Researcher: The target is the ApaG protein from Plesiomonas: MQEPTEQARVAVSVEVQPAYVEAQSAPELARFVFTYTVTLHNQSALTLQLRRRYWLLTDANGQQTDIEGEGVVGEQPVLAPGSCYRYTSGTVLPTPVGTLQGHYLMSTPDGHTYQVPIPVFRLAIPHLIQ

The starting nanobody, numbered sequentially along its chain, is: QVQLQESGGGLVQPGGSLRLSCAASGSIFSILSMGWYRQAPGKQRELVAAILSSGTTGYADSVKGRFTISRDNAKNTVYLQMNSLKPEDTAVYYCTALRAADLGVYWGQGTQVTVSS

The two are predicted to dock like this:
Amino acid sequence: MQEPTEQARVAVSVEVQPAYVEAQSAPELARFVFTYTVTLHNQSALTLQLRRRYWLLTDANGQQTDIEGEGVVGEQPVLAPGSCYRYTSGTVLPTPVGTLQGHYLMSTPDGHTYQVPIPVFRLAIPHLIQ
Amino acid sequence: QVQLQESGGGLVQPGGSLRLSCAASGSIFSILSMGWYRQAPGKQRELVAAILSSGTTGYADSVKGRFTISRDNAKNTVYLQMNSLKPEDTAVYYCTALRAADLGVYWGQGTQVTVSS
């Protein structure tokens, strides 16, 4: 019996919807606040528990910040086959545009682990001319 | 939740200096930004300095070059060094924190700064 490698794909889709939060931003002080709403859809036959998150935040000057921790929003959700999980969190940039990308570490009950990639997405204030 | 405790306010002559401190405690994980607002009598609050989780700082034009915000991550404390103080800087100064998880803005009780002419 072959174990999936850490880089082996598991059928979990990740969709992200970012939004600018004007009320908590202060452009004059180089503070640009965003939310991101993540929808995870477990399209595999495995029961998967989200264990850790890893994010790479890149601002318009190329400055990168690593963000990692256990779970998401204080939870380590268990996704049954075919189930979805959605959450919203925030981030801050010193520039009006940047990107987020990363991965989740998920596990099965028997202890096998999988990395689930988060495709890169743009954070930008409204009306930004690219 | 997050509790913020300011200290370091007081009475100072024009041209003098003060250093404000703000210690954060409680559920302090994932703080995106800390900063200082001030409110003079009869005026609206204004954000005068902020420091992002990345370490990047920003200042209101009225305090640039005179105020410096810094952070000691080991103590979960931010500082506002205020130099070349003017009577216009007289206000209650509030420490704030923005948390990622709930996008909540948390406030200290405030510390009075009085610059007497």

Modeller: All structures and binding changes here are computed predictions, not experimental observations.

Researcher: What does A101E do in the nanobody's CDR3?

Modeller: Predicted binding is stronger, so this mutant becomes the parent. Alanine only grazes target T88 and S89, whereas glutamate packs against target V73, probably because its longer side chain can reach it. Binder L103 also gains contact with target V21.

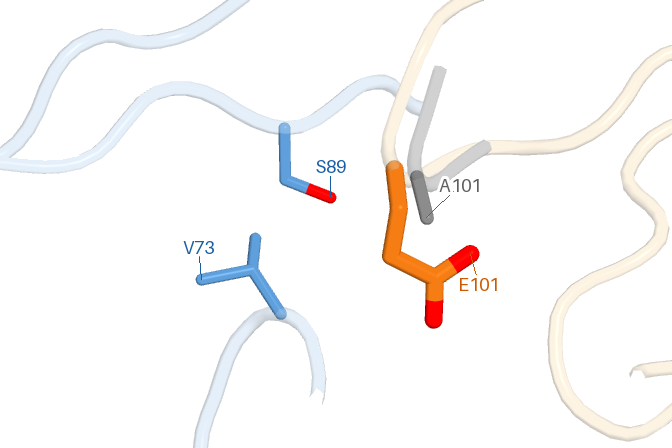
A101E beside target V73 and S89, with the old side chain gray, the new one orange and target residues blue. Each close-up shows one of several predicted models, with close polar atoms joined by dashes; the discussion ignores those that don't recur across predictions.

Researcher: And L32V in CDR1?

Modeller: The calculation strongly disfavors it, and the parent stays. Leucine lies against the target strand at G90, T91 and V92, but the valine mutant has no reliable pose. Valine is hydrophobic too, so its shorter, branched shape is the likely problem.

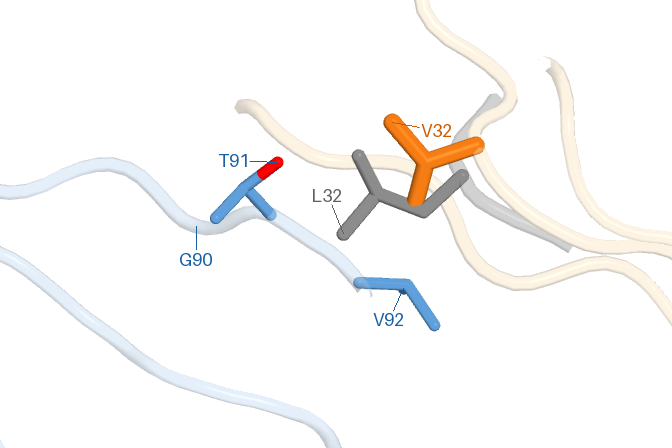
L32V with target G90, T91 and V92.

Researcher: How about L98F+E101D, both in CDR3?

Modeller: Predicted binding is much weaker. In the parent, L98 packs against target Q24 and V33, and E101 against target V73; this mutant cannot be placed with confidence. The ring may crowd its site or aspartate may fall short, but the two effects can't be separated.

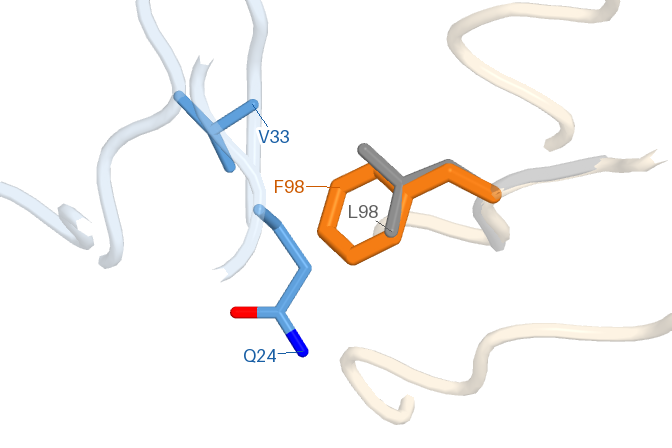
L98F laid onto the parent's pose, with target Q24 and V33.

Researcher: What happens with L52F+L103N?

Modeller: This pair is heavily disfavored by the calculation. L52 in CDR2 rests on target R31, V92 and P94. L103 in CDR3 covers target V21, V33 and T35 and makes a backbone hydrogen bond to target Q24. No dependable pose emerges, and either the added bulk at 52 or the lost hydrophobic surface at 103 could be responsible.

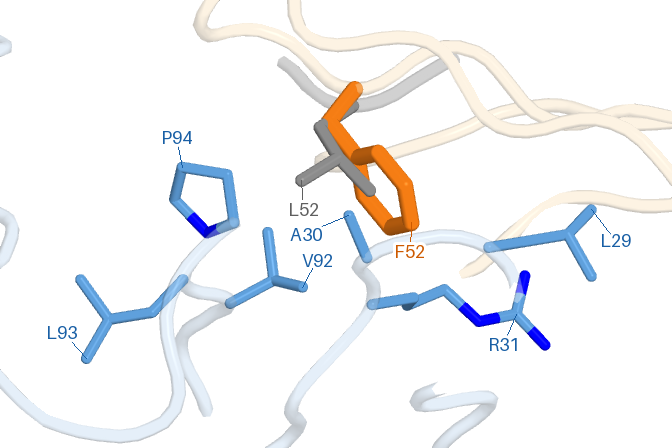
L52F laid onto the parent's pose, with target residues including R31, V92 and P94.

Researcher: And L52D+E101I?

Modeller: Predicted binding is far weaker, and the pose is uncertain. Aspartate might seem a partner for target R31, but it puts a charge where leucine also covers nonpolar target V92 and P94. Isoleucine meanwhile replaces the glutamate that reaches target V73, so neither swap can be blamed alone.

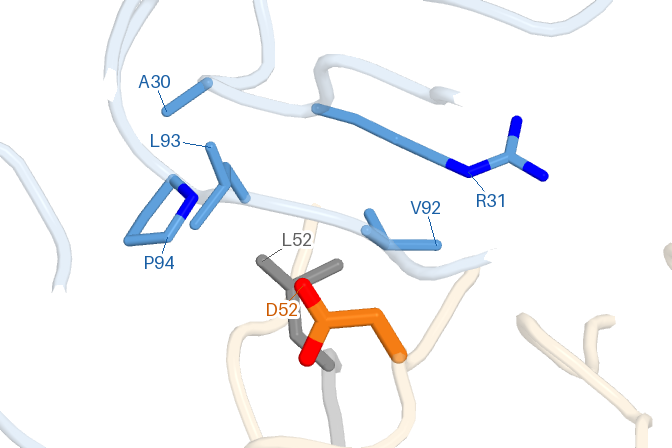
L52D with target residues including R31, V92 and P94.

Researcher: What about T56S+L98I, in CDR2 and CDR3?

Modeller: The calculation favors it, making it the new parent. Serine keeps threonine's contact with target P94, while isoleucine stays against target Q24 but lets go of target V33. These contacts don't explain the gain, and neither swap is tested separately.

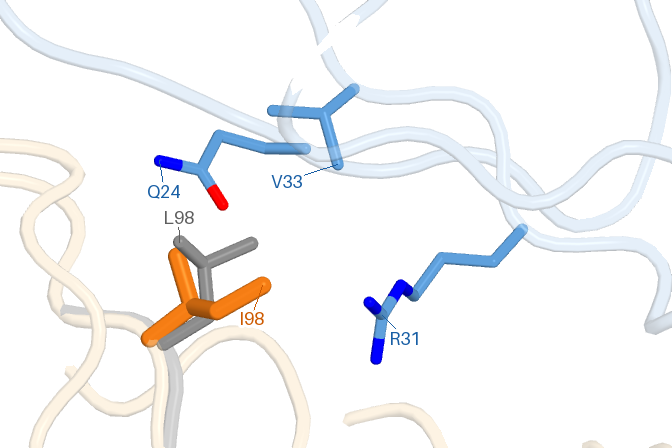
L98I with target Q24, R31 and V33.

Researcher: Does V105E in CDR3 change anything?

Modeller: Predicted binding is about the same, so the parent is kept. Valine by now only brushes target Q24. Glutamate brushes target Q24 and R31 with no salt bridge, and binder L103 loses contact with target V33. Position 105 seems peripheral enough to tolerate a charge.

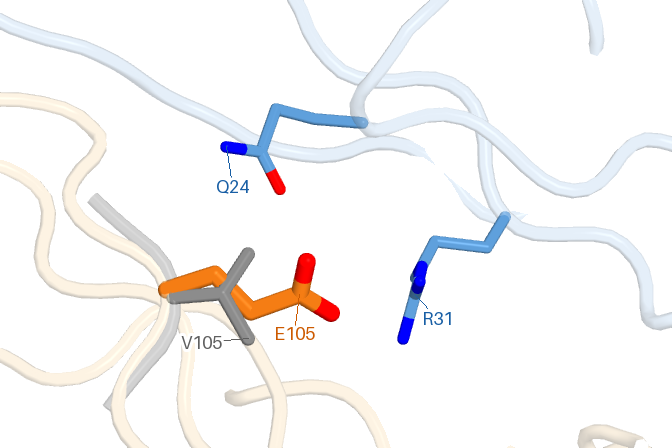
V105E with target Q24 and R31.

Researcher: And S53R in CDR2?

Modeller: It is strongly disfavored by the calculation. Serine just touches target V92, while arginine packs against target I67. However, binder A100 loses a backbone hydrogen bond that the parent makes to target S89. Accommodating the long side chain may shift the nanobody enough to disturb CDR3.

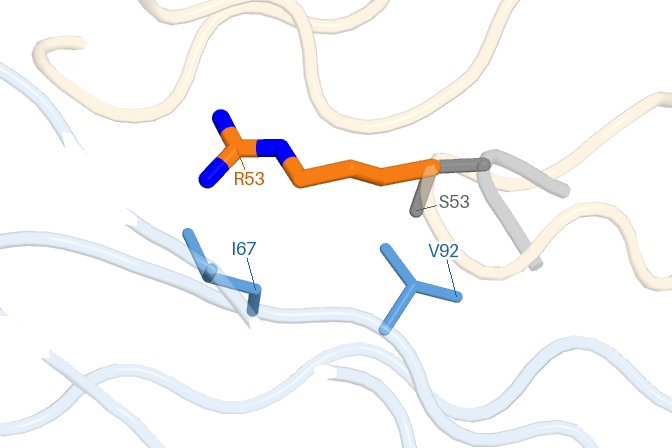
S53R with target I67 and V92.

Researcher: What about its neighbor, S54D?

Modeller: Predicted binding becomes much weaker. Serine makes only slight contact with target T65, yet the aspartate mutant has no trustworthy pose. Losing so small a contact hardly explains that; the spot may be a poor fit for a carboxylate.

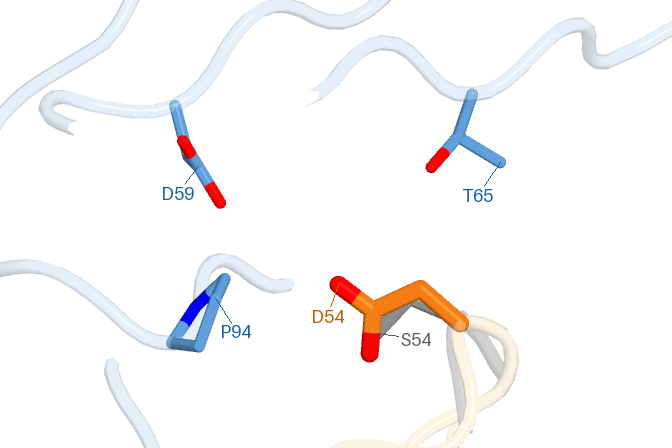
S54D laid onto the parent's pose, with target D59, T65 and P94.

Researcher: How does S54N+V105F fare?

Modeller: The calculation disfavors it by a wide margin. Phenylalanine packs against target Q24, which valine only skims. But asparagine holds no steady target contact, giving up serine's touch on target T65, and binder S56 comes off target P94. That suggests a loosened CDR2, though either swap could cause it.

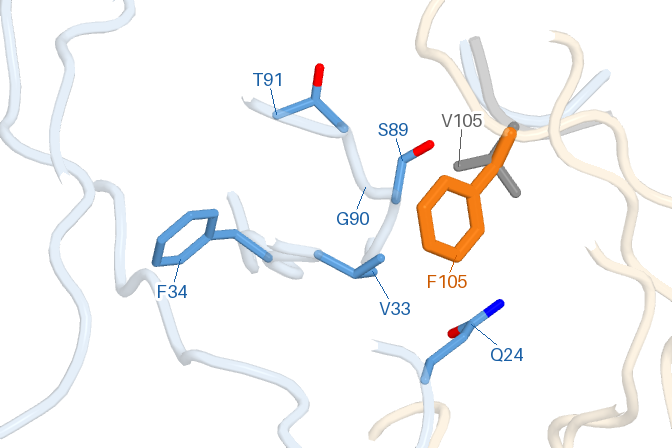
V105F, with the parent laid onto the mutant's pose, near target residues including Q24 and V33.

Researcher: And S53R+S54T?

Modeller: Predicted binding is far weaker. The parent's serines lightly touch target V92 and T65, respectively, while the mutant's placement is unresolved. S53R is damaging alone and could account for this, so we learn little about threonine.

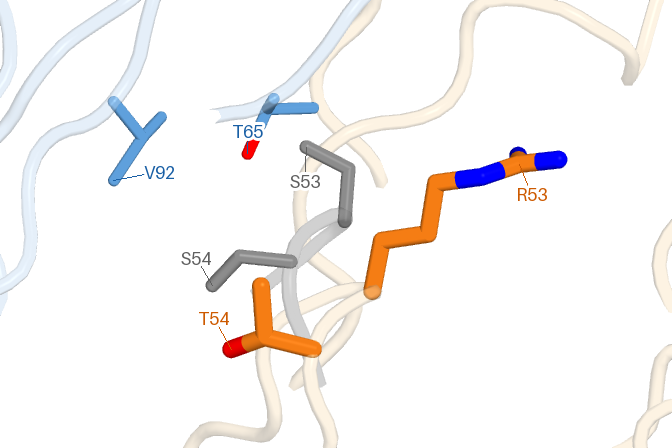
S53R+S54T with target T65 and V92.

Researcher: What does E101N do?

Modeller: It gives weaker predicted binding, so glutamate stays. Asparagine merely grazes target V73, T88 and S89, where glutamate packs against V73. As with the original alanine, reach seems to be lacking, although a role for charge isn't excluded.

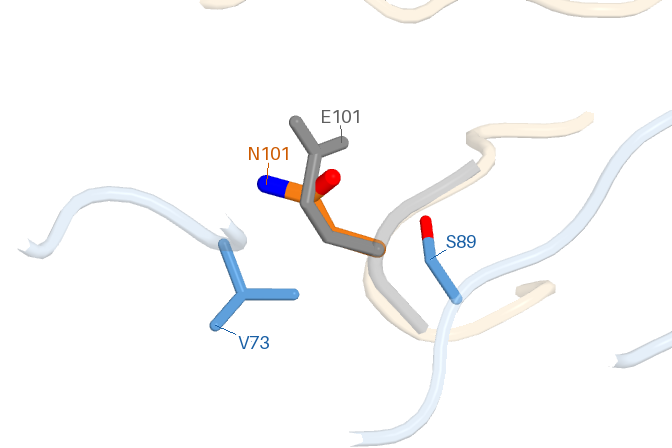
E101N with target V73 and S89.

Researcher: How about S54T+V105E?

Modeller: This mutant is favored by the calculation and becomes the parent. Threonine extends serine's light contact with target T65 to target L57, V92 and P94, while glutamate skims target Q24 and R31 in place of valine's Q24 alone. Since V105E by itself makes little difference, S54T probably supplies the gain. Its extra methyl group may suit this largely nonpolar patch in a way aspartate and asparagine do not.

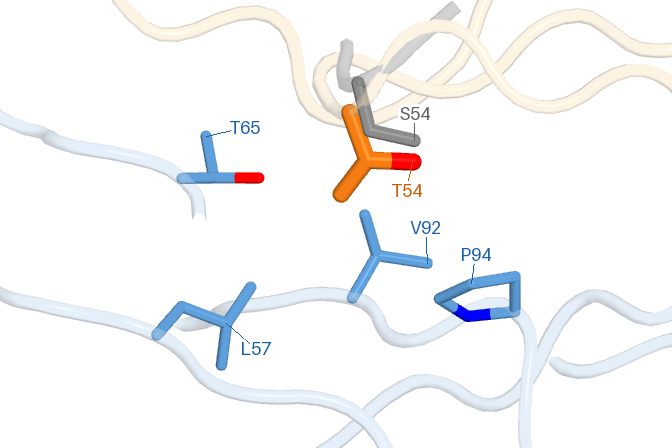
S54T with target L57, T65, V92 and P94.

Researcher: And L32D+Y59W?

Modeller: Predicted binding is much weaker, with no convincing pose. Binder Y59 in CDR2 only brushes target E28 and L29, whereas L32 packs along target G90, T91 and V92. Given the valine result, charging position 32 is a plausible cause, but tryptophan may contribute.

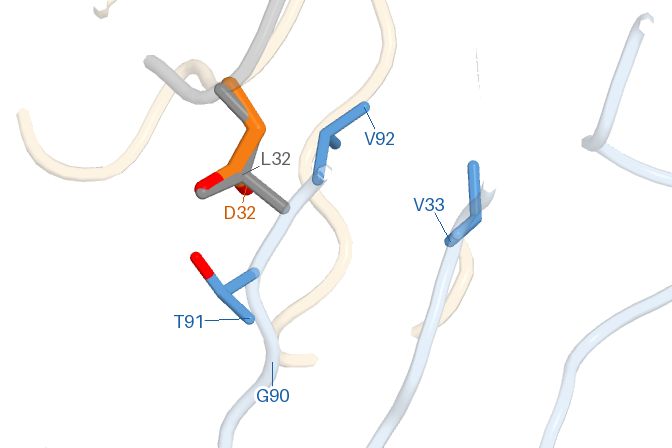
L32D with target V33, G90, T91 and V92.

Researcher: What about A100D+L103S in CDR3?

Modeller: The calculation strongly disfavors it, and the parent stands. Aspartate keeps alanine's backbone hydrogen bonds to target S89 and G90 and adds packing against G90. Serine keeps the backbone bond to target Q24 but loses leucine's packing against target V21 and T35. Those bonds evidently aren't enough; the lost hydrophobic contact or the new charge may be the cost.

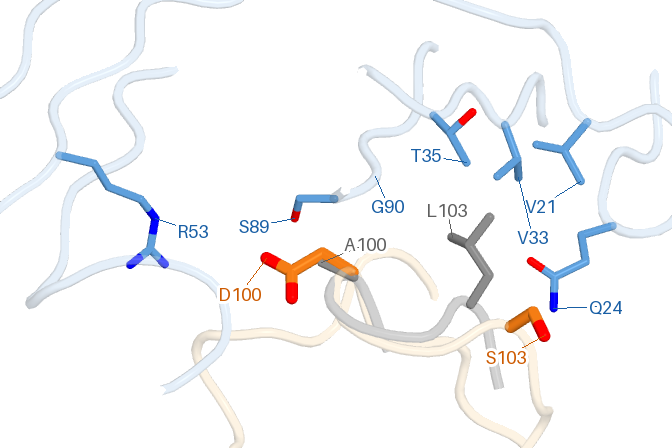
A100D+L103S with target residues including V21, Q24, T35, S89 and G90.

Researcher: Which design comes out best overall?

Modeller: The one carrying S54T+T56S+L98I+A101E+V105E. Its predicted binding is much stronger than the starting nanobody's, and its modelled interface is confident. Its sequence is: QVQLQESGGGLVQPGGSLRLSCAASGSIFSILSMGWYRQAPGKQRELVAAILSTGSTGYADSVKGRFTISRDNAKNTVYLQMNSLKPEDTAVYYCTAIRAEDLGEYWGQGTQVTVSS

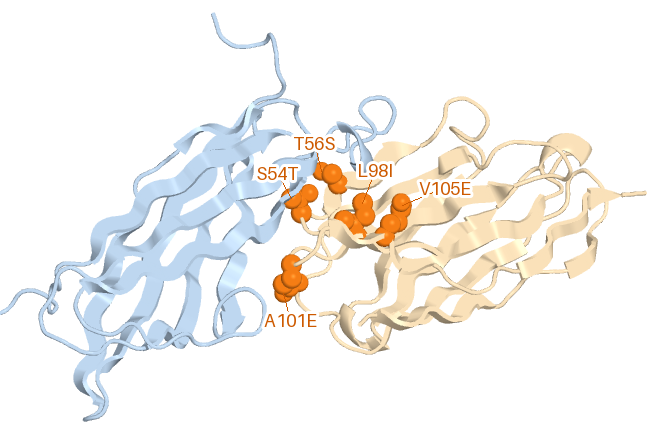
The final complex, with the target pale blue, the nanobody pale orange and the side chains that differ from the start as orange spheres.

Researcher: So what does this target want from a binder?

Modeller: The predictions favor leucine at binder 32, against target G90, T91 and V92. They also support keeping L52 on target R31, V92 and P94, and L103 on target V21 and T35, though those two change only in paired swaps. Backbone hydrogen bonds tie binder A100 to target S89 and G90, and L103 to target Q24. Binder S33 bonds to target R31 and framework L47 packs against target L29, both untested.

Around these, the calculation favors glutamate at binder 101 to reach target V73, small side chains at 53 and 54, probably best threonine at 54, and S56 together with I98. Position 105 accepts valine or glutamate. It argues against shortening L32, arginine at 53, aspartate at 54 and asparagine at 101. Less certainly, avoid aromatic rings at 52 and 98, and polar replacements for the leucines at 32, 52 and 103.